Client: The site on this XRE family transcriptional regulator from Bacillota mixes greasy side chains with arginines and glutamates, across helices and loops. How can an antibody Fv cover the former while satisfying the charges?

The target sequence is: MLGTRIAALRREAGLSQAELAQRLQVSPSALGMYEQERREPSMQTLVKLSRELGVTTDYLLTGTPAEKERAELEEMLLGRIRAADQRLEQRRERPFSREELAVLFAAMLMEE

The starting Fv is: VH: EVQLVESGGGLVQPGGSLRLSCAASGYTFSNYLINWVRQAPGKGLEWMGWIFVEFAKTIYADSVKGRFTFSLDTSKSTAYLQMNSLRAEDTAVYYCARTKKFFVLGYWGQGTLVTVSS VL: DIQMTQSPSSLSASVGDRVTITCKASQNISSWLAWYQQKPGKAPKALIYSASTLLSGVPYRFSGSGSGTDFTLTISSLQPEDFATYYCQQSYDFLFTFGQGTKVEIK

Predicted structure:
Amino acid sequence: MLGTRIAALRREAGLSQAELAQRLQVSPSALGMYEQERREPSMQTLVKLSRELGVTTDYLLTGTPAEKERAELEEMLLGRIRAADQRLEQRRERPFSREELAVLFAAMLMEE
Amino acid sequence: EVQLVESGGGLVQPGGSLRLSCAASGYTFSNYLINWVRQAPGKGLEWMGWIFVEFAKTIYADSVKGRFTFSLDTSKSTAYLQMNSLRAEDTAVYYCARTKKFFVLGYWGQGTLVTVSS
Amino acid sequence: DIQMTQSPSSLSASVGDRVTITCKASQNISSWLAWYQQKPGKAPKALIYSASTLLSGVPYRFSGSGSGTDFTLTISSLQPEDFATYYCQQSYDFLFTFGQGTKVEIK
Repeated sequence: MLGTRIAALRREAGLSQAELAQRLQVSPSALGMYEQERREPSMQTLVKLSRELGVTTDYLLTGTPAEKERAELEEMLLGRIRAADQRLEQRRERPFSREELAVLFAAMLMEE
Repeated sequence: EVQLVESGGGLVQPGGSLRLSCAASGYTFSNYLINWVRQAPGKGLEWMGWIFVEFAKTIYADSVKGRFTFSLDTSKSTAYLQMNSLRAEDTAVYYCARTKKFFVLGYWGQGTLVTVSS
Repeated sequence: DIQMTQSPSSLSASVGDRVTITCKASQNISSWLAWYQQKPGKAPKALIYSASTLLSGVPYRFSGSGSGTDFTLTISSLQPEDFATYYCQQSYDFLFTFGQGTKVEIK
């Protein structure tokens, strides 16, 4: 469960809810709601969580014990990033930003 | 439970305009893509584009680019499809669909019929 | 744009038949392919994503295979509720294109 993983990882990092909330630029009550699964964090917040807690968004969302063995997934996603950039360039459109790509890939892994 | 409900379809004359709505519920609206897909009577599915709610980033299929616009009202968890300069070939059932894992279109509305006729 | 070409455009089959539908991409899309079933008057229903992974609740008589440019949907033993139109769709380049559809009719 996403909320329980956030709380566990936060405690493993030695951070209070207030300390993590400050790093995420959210209120401590919003973080508390995420951890209690009363509110789902935004994809941007999930990306910040993965950075601050030192895990992948895949691990946050799925809880797989193989978070350190992600080379196959990353290689597959890099191919898609290259393809997306090539298609947008061919259409003379703005390429995806790094933030947009990170959030799109997090959304791709949502089980719902 | 994830639900999508389209509305706003009807009869419109060529050259007219129409706005469709896609009301979403049961999930965090900002976290997903809303796709628009249409199907002319007796024809196959035609992908029209998507909007990624969090960034309001849009991608349009070439067939609708310039005439159709996607928009959002996040306070109502609703996506909109604005259709302008309608033509007879735009007659179709219009669906909204939300992505699931690996961007499969796992959730669909019931569709709303747009008829463009003199 | 990535073109998705299905064959056949339609077929007639009997209950119990093995049905095979193919989908060909105009370029390598790895395994970023989904299959959908649509019955008349209804919204499409997703069957398979990532070329071969069945969605929850989809009967095991449905299977998908392929990668790169050539993909196959197989119904191992056709049932009465399987008479429908089937679509493939690529999601490789974020410009999600559908195949033209394959109508499966009762013989």

Consultant: We can take it variant by variant, comparing each with the template, the best design so far. All structures and outcomes here come from a predictive model, and real binding may differ. Numbering is sequential along each chain. Binder residues carry HC or LC, for heavy or light chain, and the others are the target's. The starting Fv cannot be placed reliably on the target, so its residues have no dependable contacts.

Client: What does HC tyrosine 107 to histidine, in CDR-H3, do?

Consultant: Predicted affinity is about the same. The histidine only grazes Glu112, probably too little to anchor anything.

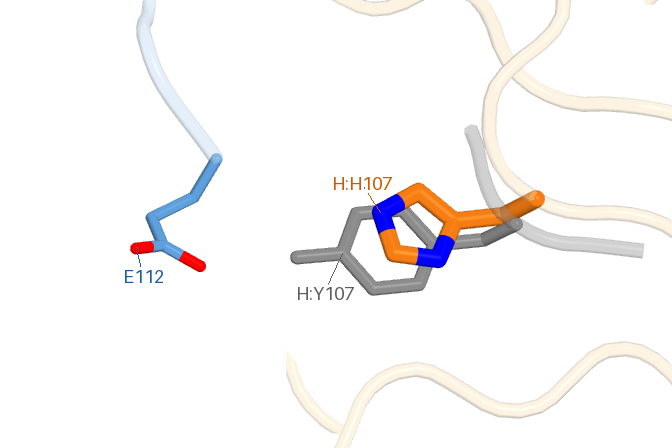
HC tyrosine 107 to histidine beside Glu112, with the old side chain gray, the new one orange and target residues blue. Throughout, dashed lines are the polar contacts of just the one model drawn; the text goes by what most predictions agree on, which may be fewer bonds.

Client: And HC phenylalanine 55 to leucine, in CDR-H2?

Consultant: It ranks level with the template. The leucine rests against Glu100 and Val103, but exchanging one hydrophobic side chain for another apparently offers little here.

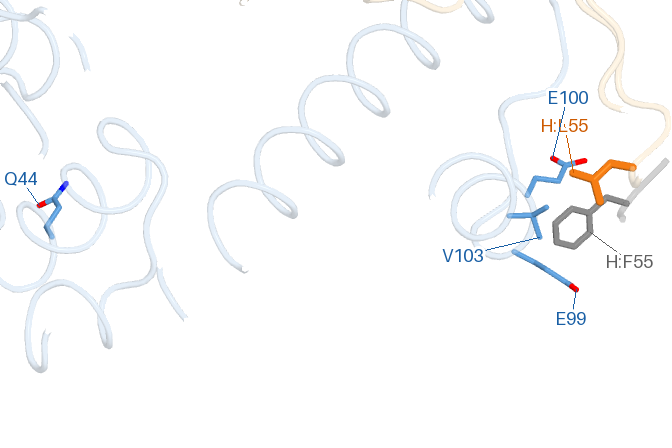
HC phenylalanine 55 to leucine, with Gln44, Glu99, Glu100 and Val103.

Client: What about LC aspartate 93 to tryptophan, in CDR-L3?

Consultant: Predicted binding hardly moves. Replacing a charge with a large ring leaves the placement uncertain, so there are no contacts to interpret.

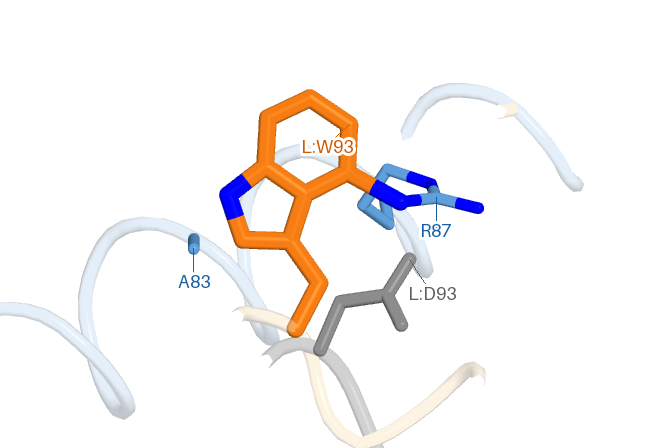
LC aspartate 93 to tryptophan, with Ala83 and Arg87.

Client: How does HC glutamate 54 to asparagine, in CDR-H2, fare?

Consultant: It ranks much as before. The shorter, neutral side chain just brushes Val103, suggesting a marginal role.

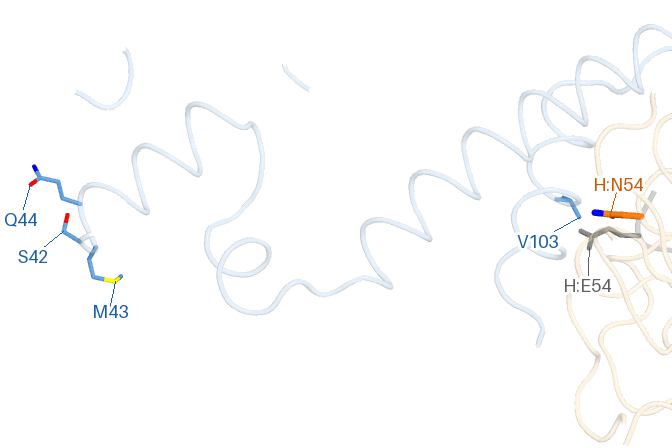
HC glutamate 54 to asparagine, with Ser42, Met43, Gln44 and Val103.

Client: And LC tyrosine 92 to methionine, in CDR-L3?

Consultant: No real change in affinity is predicted. The flexible methionine makes only glancing contact with Arg80 and Ala84.

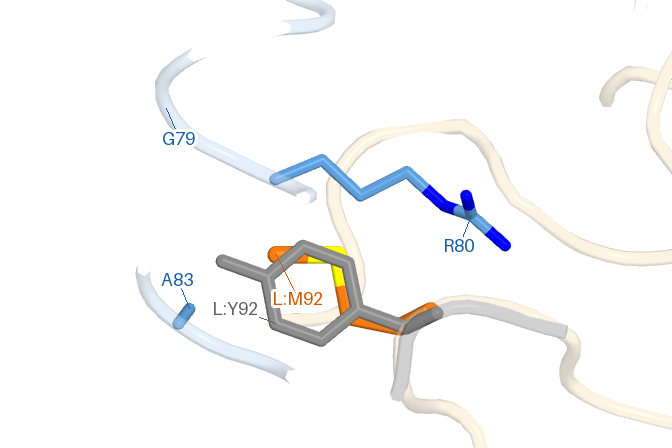
LC tyrosine 92 to methionine, with Gly79, Arg80 and Ala83.

Client: Suppose we combine HC phenylalanine 103 to tyrosine, in CDR-H3, with LC aspartate 93 to threonine?

Consultant: The pair ranks about even with the template. HC Tyr103 hydrogen-bonds to the Leu104 backbone and leans on Met108, while LC Thr93 skims Arg80. A plausible new hydrogen bond need not mean a better design.

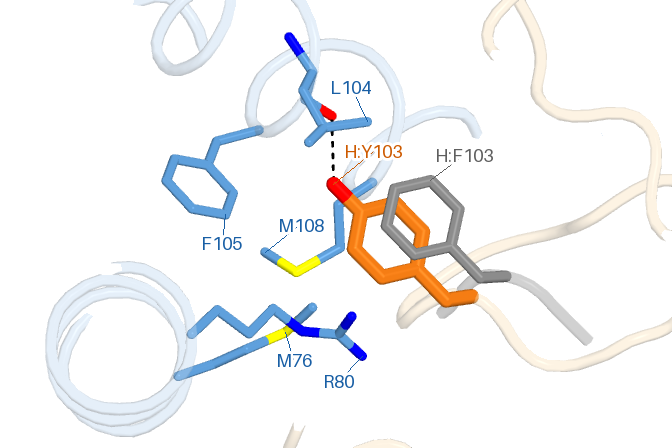
HC phenylalanine 103 to tyrosine, with Met76, Arg80, Leu104, Phe105 and Met108.

Client: What if HC phenylalanine 55 to tyrosine accompanies HC phenylalanine 102 to tyrosine, in CDR-H3?

Consultant: Predicted stability of the complex stays much the same. HC Tyr55 hydrogen-bonds to Glu99 and lies against Glu100 and Val103. HC Tyr102 pairs backbone to backbone with Met108, which requires no hydroxyl.

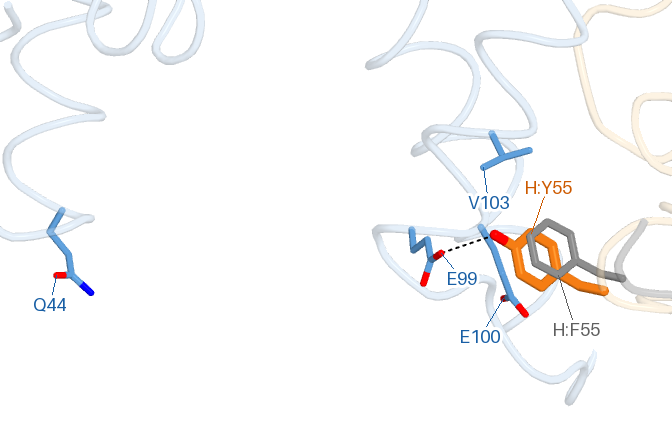
HC phenylalanine 55 to tyrosine, with Gln44, Glu99, Glu100 and Val103.

Client: How about HC tyrosine 32 to phenylalanine, in CDR-H1, plus HC lysine 101 to leucine, in CDR-H3?

Consultant: The ranking is essentially unchanged. Both substitutions remove polar groups, but the complex remains too uncertain to show what either residue touches.

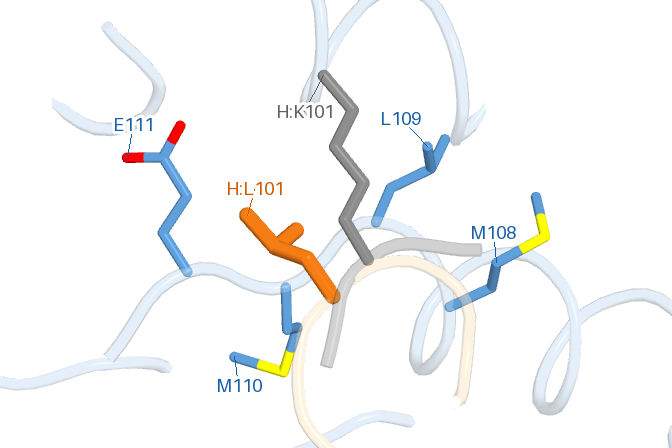
HC lysine 101 to leucine, with Met108, Leu109, Met110 and Glu111.

Client: And LC aspartate 93 to proline?

Consultant: Predicted binding is neither stronger nor weaker. Proline restricts the backbone, yet no trustworthy placement emerges.

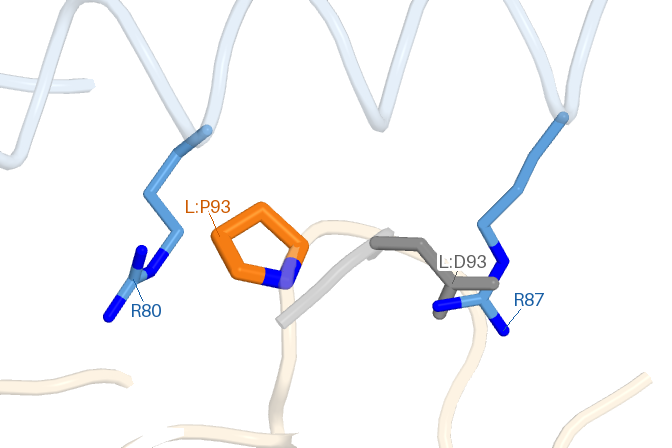
LC aspartate 93 to proline, with Arg80 and Arg87.

Client: What happens with HC phenylalanine 55 to proline?

Consultant: This is predicted to improve binding, and the variant becomes the template. HC Pro55 sits against Glu100 and Val103. Leucine and tyrosine reach those residues too, so the contacts alone do not explain the gain. Proline may hold CDR-H2 in a shape that suits this helix.

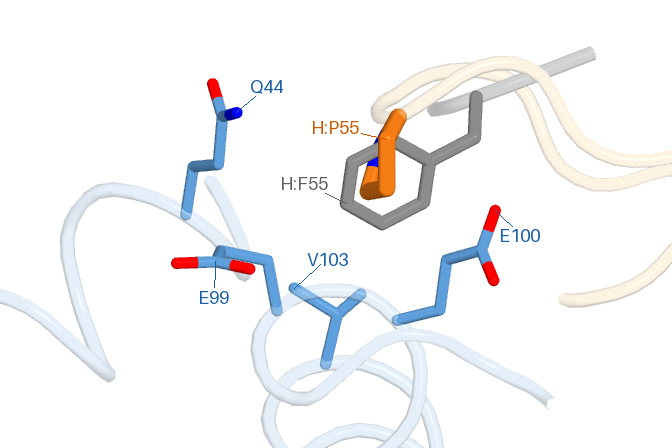
HC phenylalanine 55 to proline, with Gln44, Glu99, Glu100 and Val103.

Client: In that template, HC Ile59 of CDR-H2 rests on Phe96. What does isoleucine 59 to leucine do?

Consultant: Predicted affinity holds steady. The leucine lightly touches Leu88, Arg91, Glu93 and Phe96, and HC Phe52 loses contact with Met43. Moving the side chain's branch seems to loosen local packing at little cost.

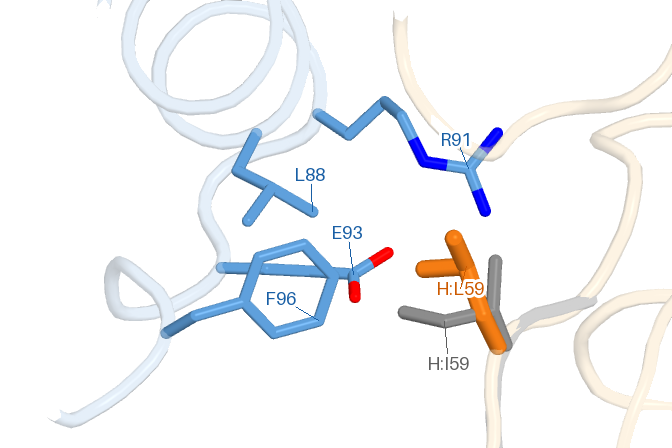
HC isoleucine 59 to leucine, with Leu88, Arg91, Glu93 and Phe96.

Client: HC Lys101 pairs with the Met110 backbone and lies along Glu111, forming a salt bridge, while HC Phe103 covers Leu104 and Met108. What about lysine 101 to tryptophan with phenylalanine 103 to arginine?

Consultant: Together they are predicted to destabilize the complex, so the template stays. The Fv can no longer be placed with confidence. Tryptophan cannot form the salt bridge, and arginine brings charge to a hydrophobic patch. Either could be responsible, since they change together.

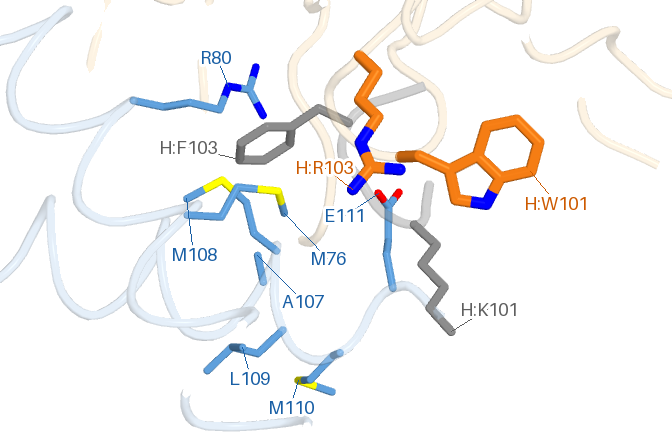
HC lysine 101 to tryptophan and phenylalanine 103 to arginine, with Met76, Arg80 and Ala107 through Glu111.

Client: Then what about HC phenylalanine 103 to methionine alone, replacing the ring on Leu104 and Met108?

Consultant: It ranks alongside the template. Methionine keeps Met108 but lets go of Leu104. Elsewhere, the LC Phe96 backbone gains a hydrogen bond to Arg87, while HC Asn31 loses its bond to the Pro41 backbone and HC Glu54 leaves Gln44. Another nonpolar side chain appears tolerable here.

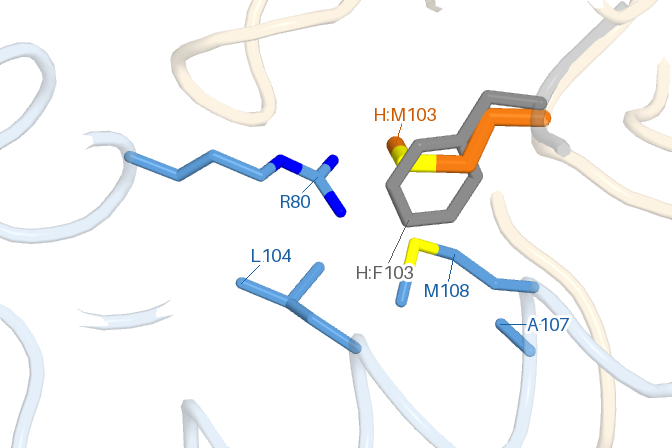
HC phenylalanine 103 to methionine, with Arg80, Leu104, Ala107 and Met108.

Client: HC Lys57, in CDR-H2, touches Phe96 and Glu100, close to the like charge of Arg94. How does lysine 57 to arginine fare?

Consultant: Predicted affinity is higher, and this becomes the template. HC Arg57 keeps those contacts, forms a salt bridge with Glu100, and lies against Arg94, hydrogen-bonding to its backbone. The broad guanidinium group can probably serve both partners at once, outweighing the repulsion that remains. Elsewhere, HC Ile59 reaches Leu88, HC Phe103 reaches Ala107 and the LC Phe96 backbone bonds to Arg87, though HC Phe52 leaves Met43.

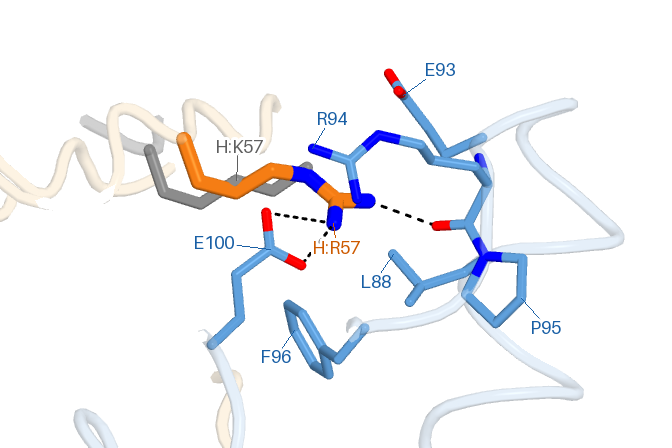
HC lysine 57 to arginine, with Leu88, Glu93, Arg94, Pro95, Phe96 and Glu100.

Client: LC Tyr92 now lies on Gly79, Arg80 and Ala83, its backbone hydrogen-bonded to Arg80. What does tyrosine 92 to methionine do in this setting?

Consultant: Predicted binding is about equal, so the tyrosine stays. Methionine keeps the Arg80 and Ala83 contacts but loses Gly79. HC Glu54 bonds to Gln44, LC Asp93 meets Arg87 and LC Leu95 meets Arg91. However, HC Lys65 and LC Asp1 lose polar links to Arg91, and HC Ile59 leaves Leu88. These shifts may simply cancel.

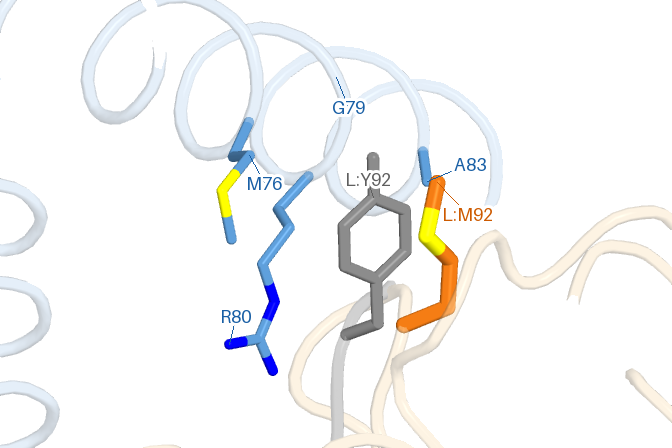
LC tyrosine 92 to methionine, with Met76, Gly79, Arg80 and Ala83.

Client: In CDR-H2, HC Phe52 presses on Val103, which HC Glu54 only brushes. What about phenylalanine 52 to tyrosine with glutamate 54 to alanine?

Consultant: The ranking barely shifts. Both positions touch Val103 as before, and LC Thr97 gains a hydrogen bond to Arg87. Neither the added hydroxyl nor the removed acid seems to matter much.

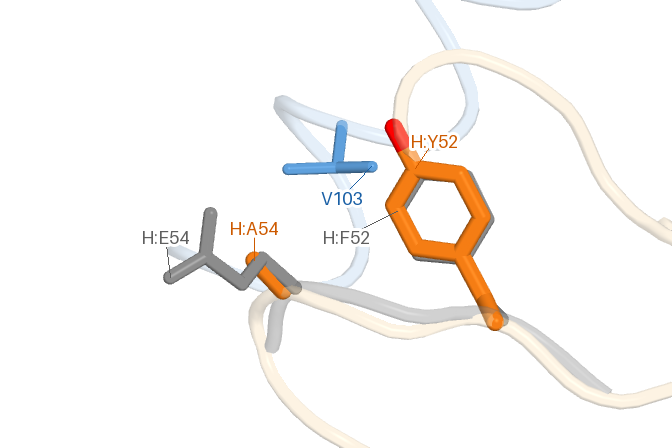
HC phenylalanine 52 to tyrosine and glutamate 54 to alanine, with Val103.

Client: Take LC Tyr92, on Gly79, Arg80 and Ala83, and its CDR-L3 neighbor LC Leu95, on Arg87. What if tyrosine 92 to methionine comes with leucine 95 to isoleucine?

Consultant: Predicted binding is far stronger, and both substitutions are kept. LC Met92 touches just Ala83, while LC Ile95 spans Arg87 and Arg91. HC Phe102 now settles on Leu73 and Leu77, its backbone hydrogen-bonded to Arg80. Meanwhile HC Leu33 leaves Leu104, and HC Ile59 leaves Leu88 and Phe96.

Methionine alone makes no predicted difference, so the isoleucine appears necessary, but without a variant carrying it alone, we cannot say it is sufficient. Its branch near the backbone may reshape CDR-L3 and help seat CDR-H3.

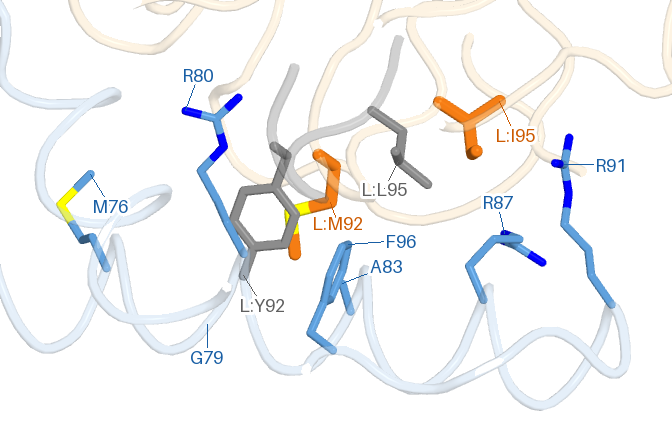
LC tyrosine 92 to methionine and leucine 95 to isoleucine, with Met76, Gly79, Arg80, Ala83, Arg87, Arg91 and Phe96.

Client: Which design is best overall?

Consultant: That last variant, carrying HC Pro55, HC Arg57, LC Met92 and LC Ile95. It ranks far better than the start, and its interface is confidently predicted.

Its sequence is: VH: EVQLVESGGGLVQPGGSLRLSCAASGYTFSNYLINWVRQAPGKGLEWMGWIFVEPARTIYADSVKGRFTFSLDTSKSTAYLQMNSLRAEDTAVYYCARTKKFFVLGYWGQGTLVTVSS VL: DIQMTQSPSSLSASVGDRVTITCKASQNISSWLAWYQQKPGKAPKALIYSASTLLSGVPYRFSGSGSGTDFTLTISSLQPEDFATYYCQQSMDFIFTFGQGTKVEIK

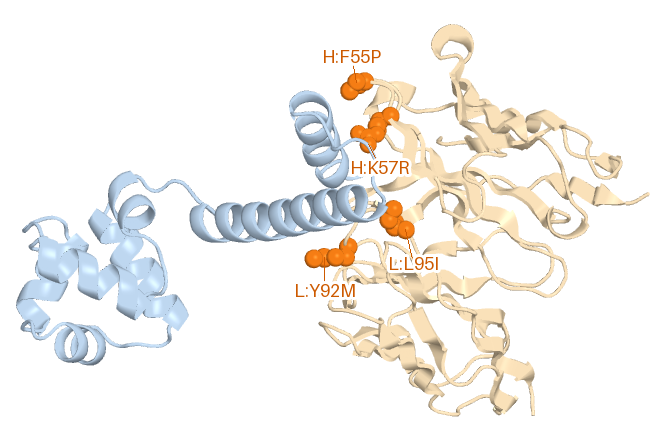
The whole final complex, with the target pale blue, the binder pale orange and side chains that differ from the start as orange spheres.

Client: So what does this target want from a binder?

Consultant: The predictions favor hydrophobic, largely aromatic cover for its helices. HC Phe102 and LC Trp32 share the patch around Leu73, Met76 and Leu77. HC Phe103 covers Leu104, Ala107 and Met108, while HC Trp50 and LC Phe94 meet Phe96. Most of these roles rest on modelled contacts rather than individual substitutions.

Around that core, they favor complementary charges: HC Arg57 for Glu100, HC Lys101 for Glu111, HC Lys65 for Glu93, LC Asp93 for Arg87, and HC Asp62 and LC Asp1 for Arg91. Backbone hydrogen bonds tie CDR-H3 to Met108 and Met110.

The clearest preferences are proline at HC 55, arginine over lysine at HC 57, and isoleucine at LC 95 together with methionine at LC 92. The added hydroxyls bring no predicted advantage in the variants tried. Avoid combining a bulky, uncharged residue at HC 101 with a positive charge at HC 103, since the predictions favor lysine beside Glu111 and a nonpolar side chain on Met108.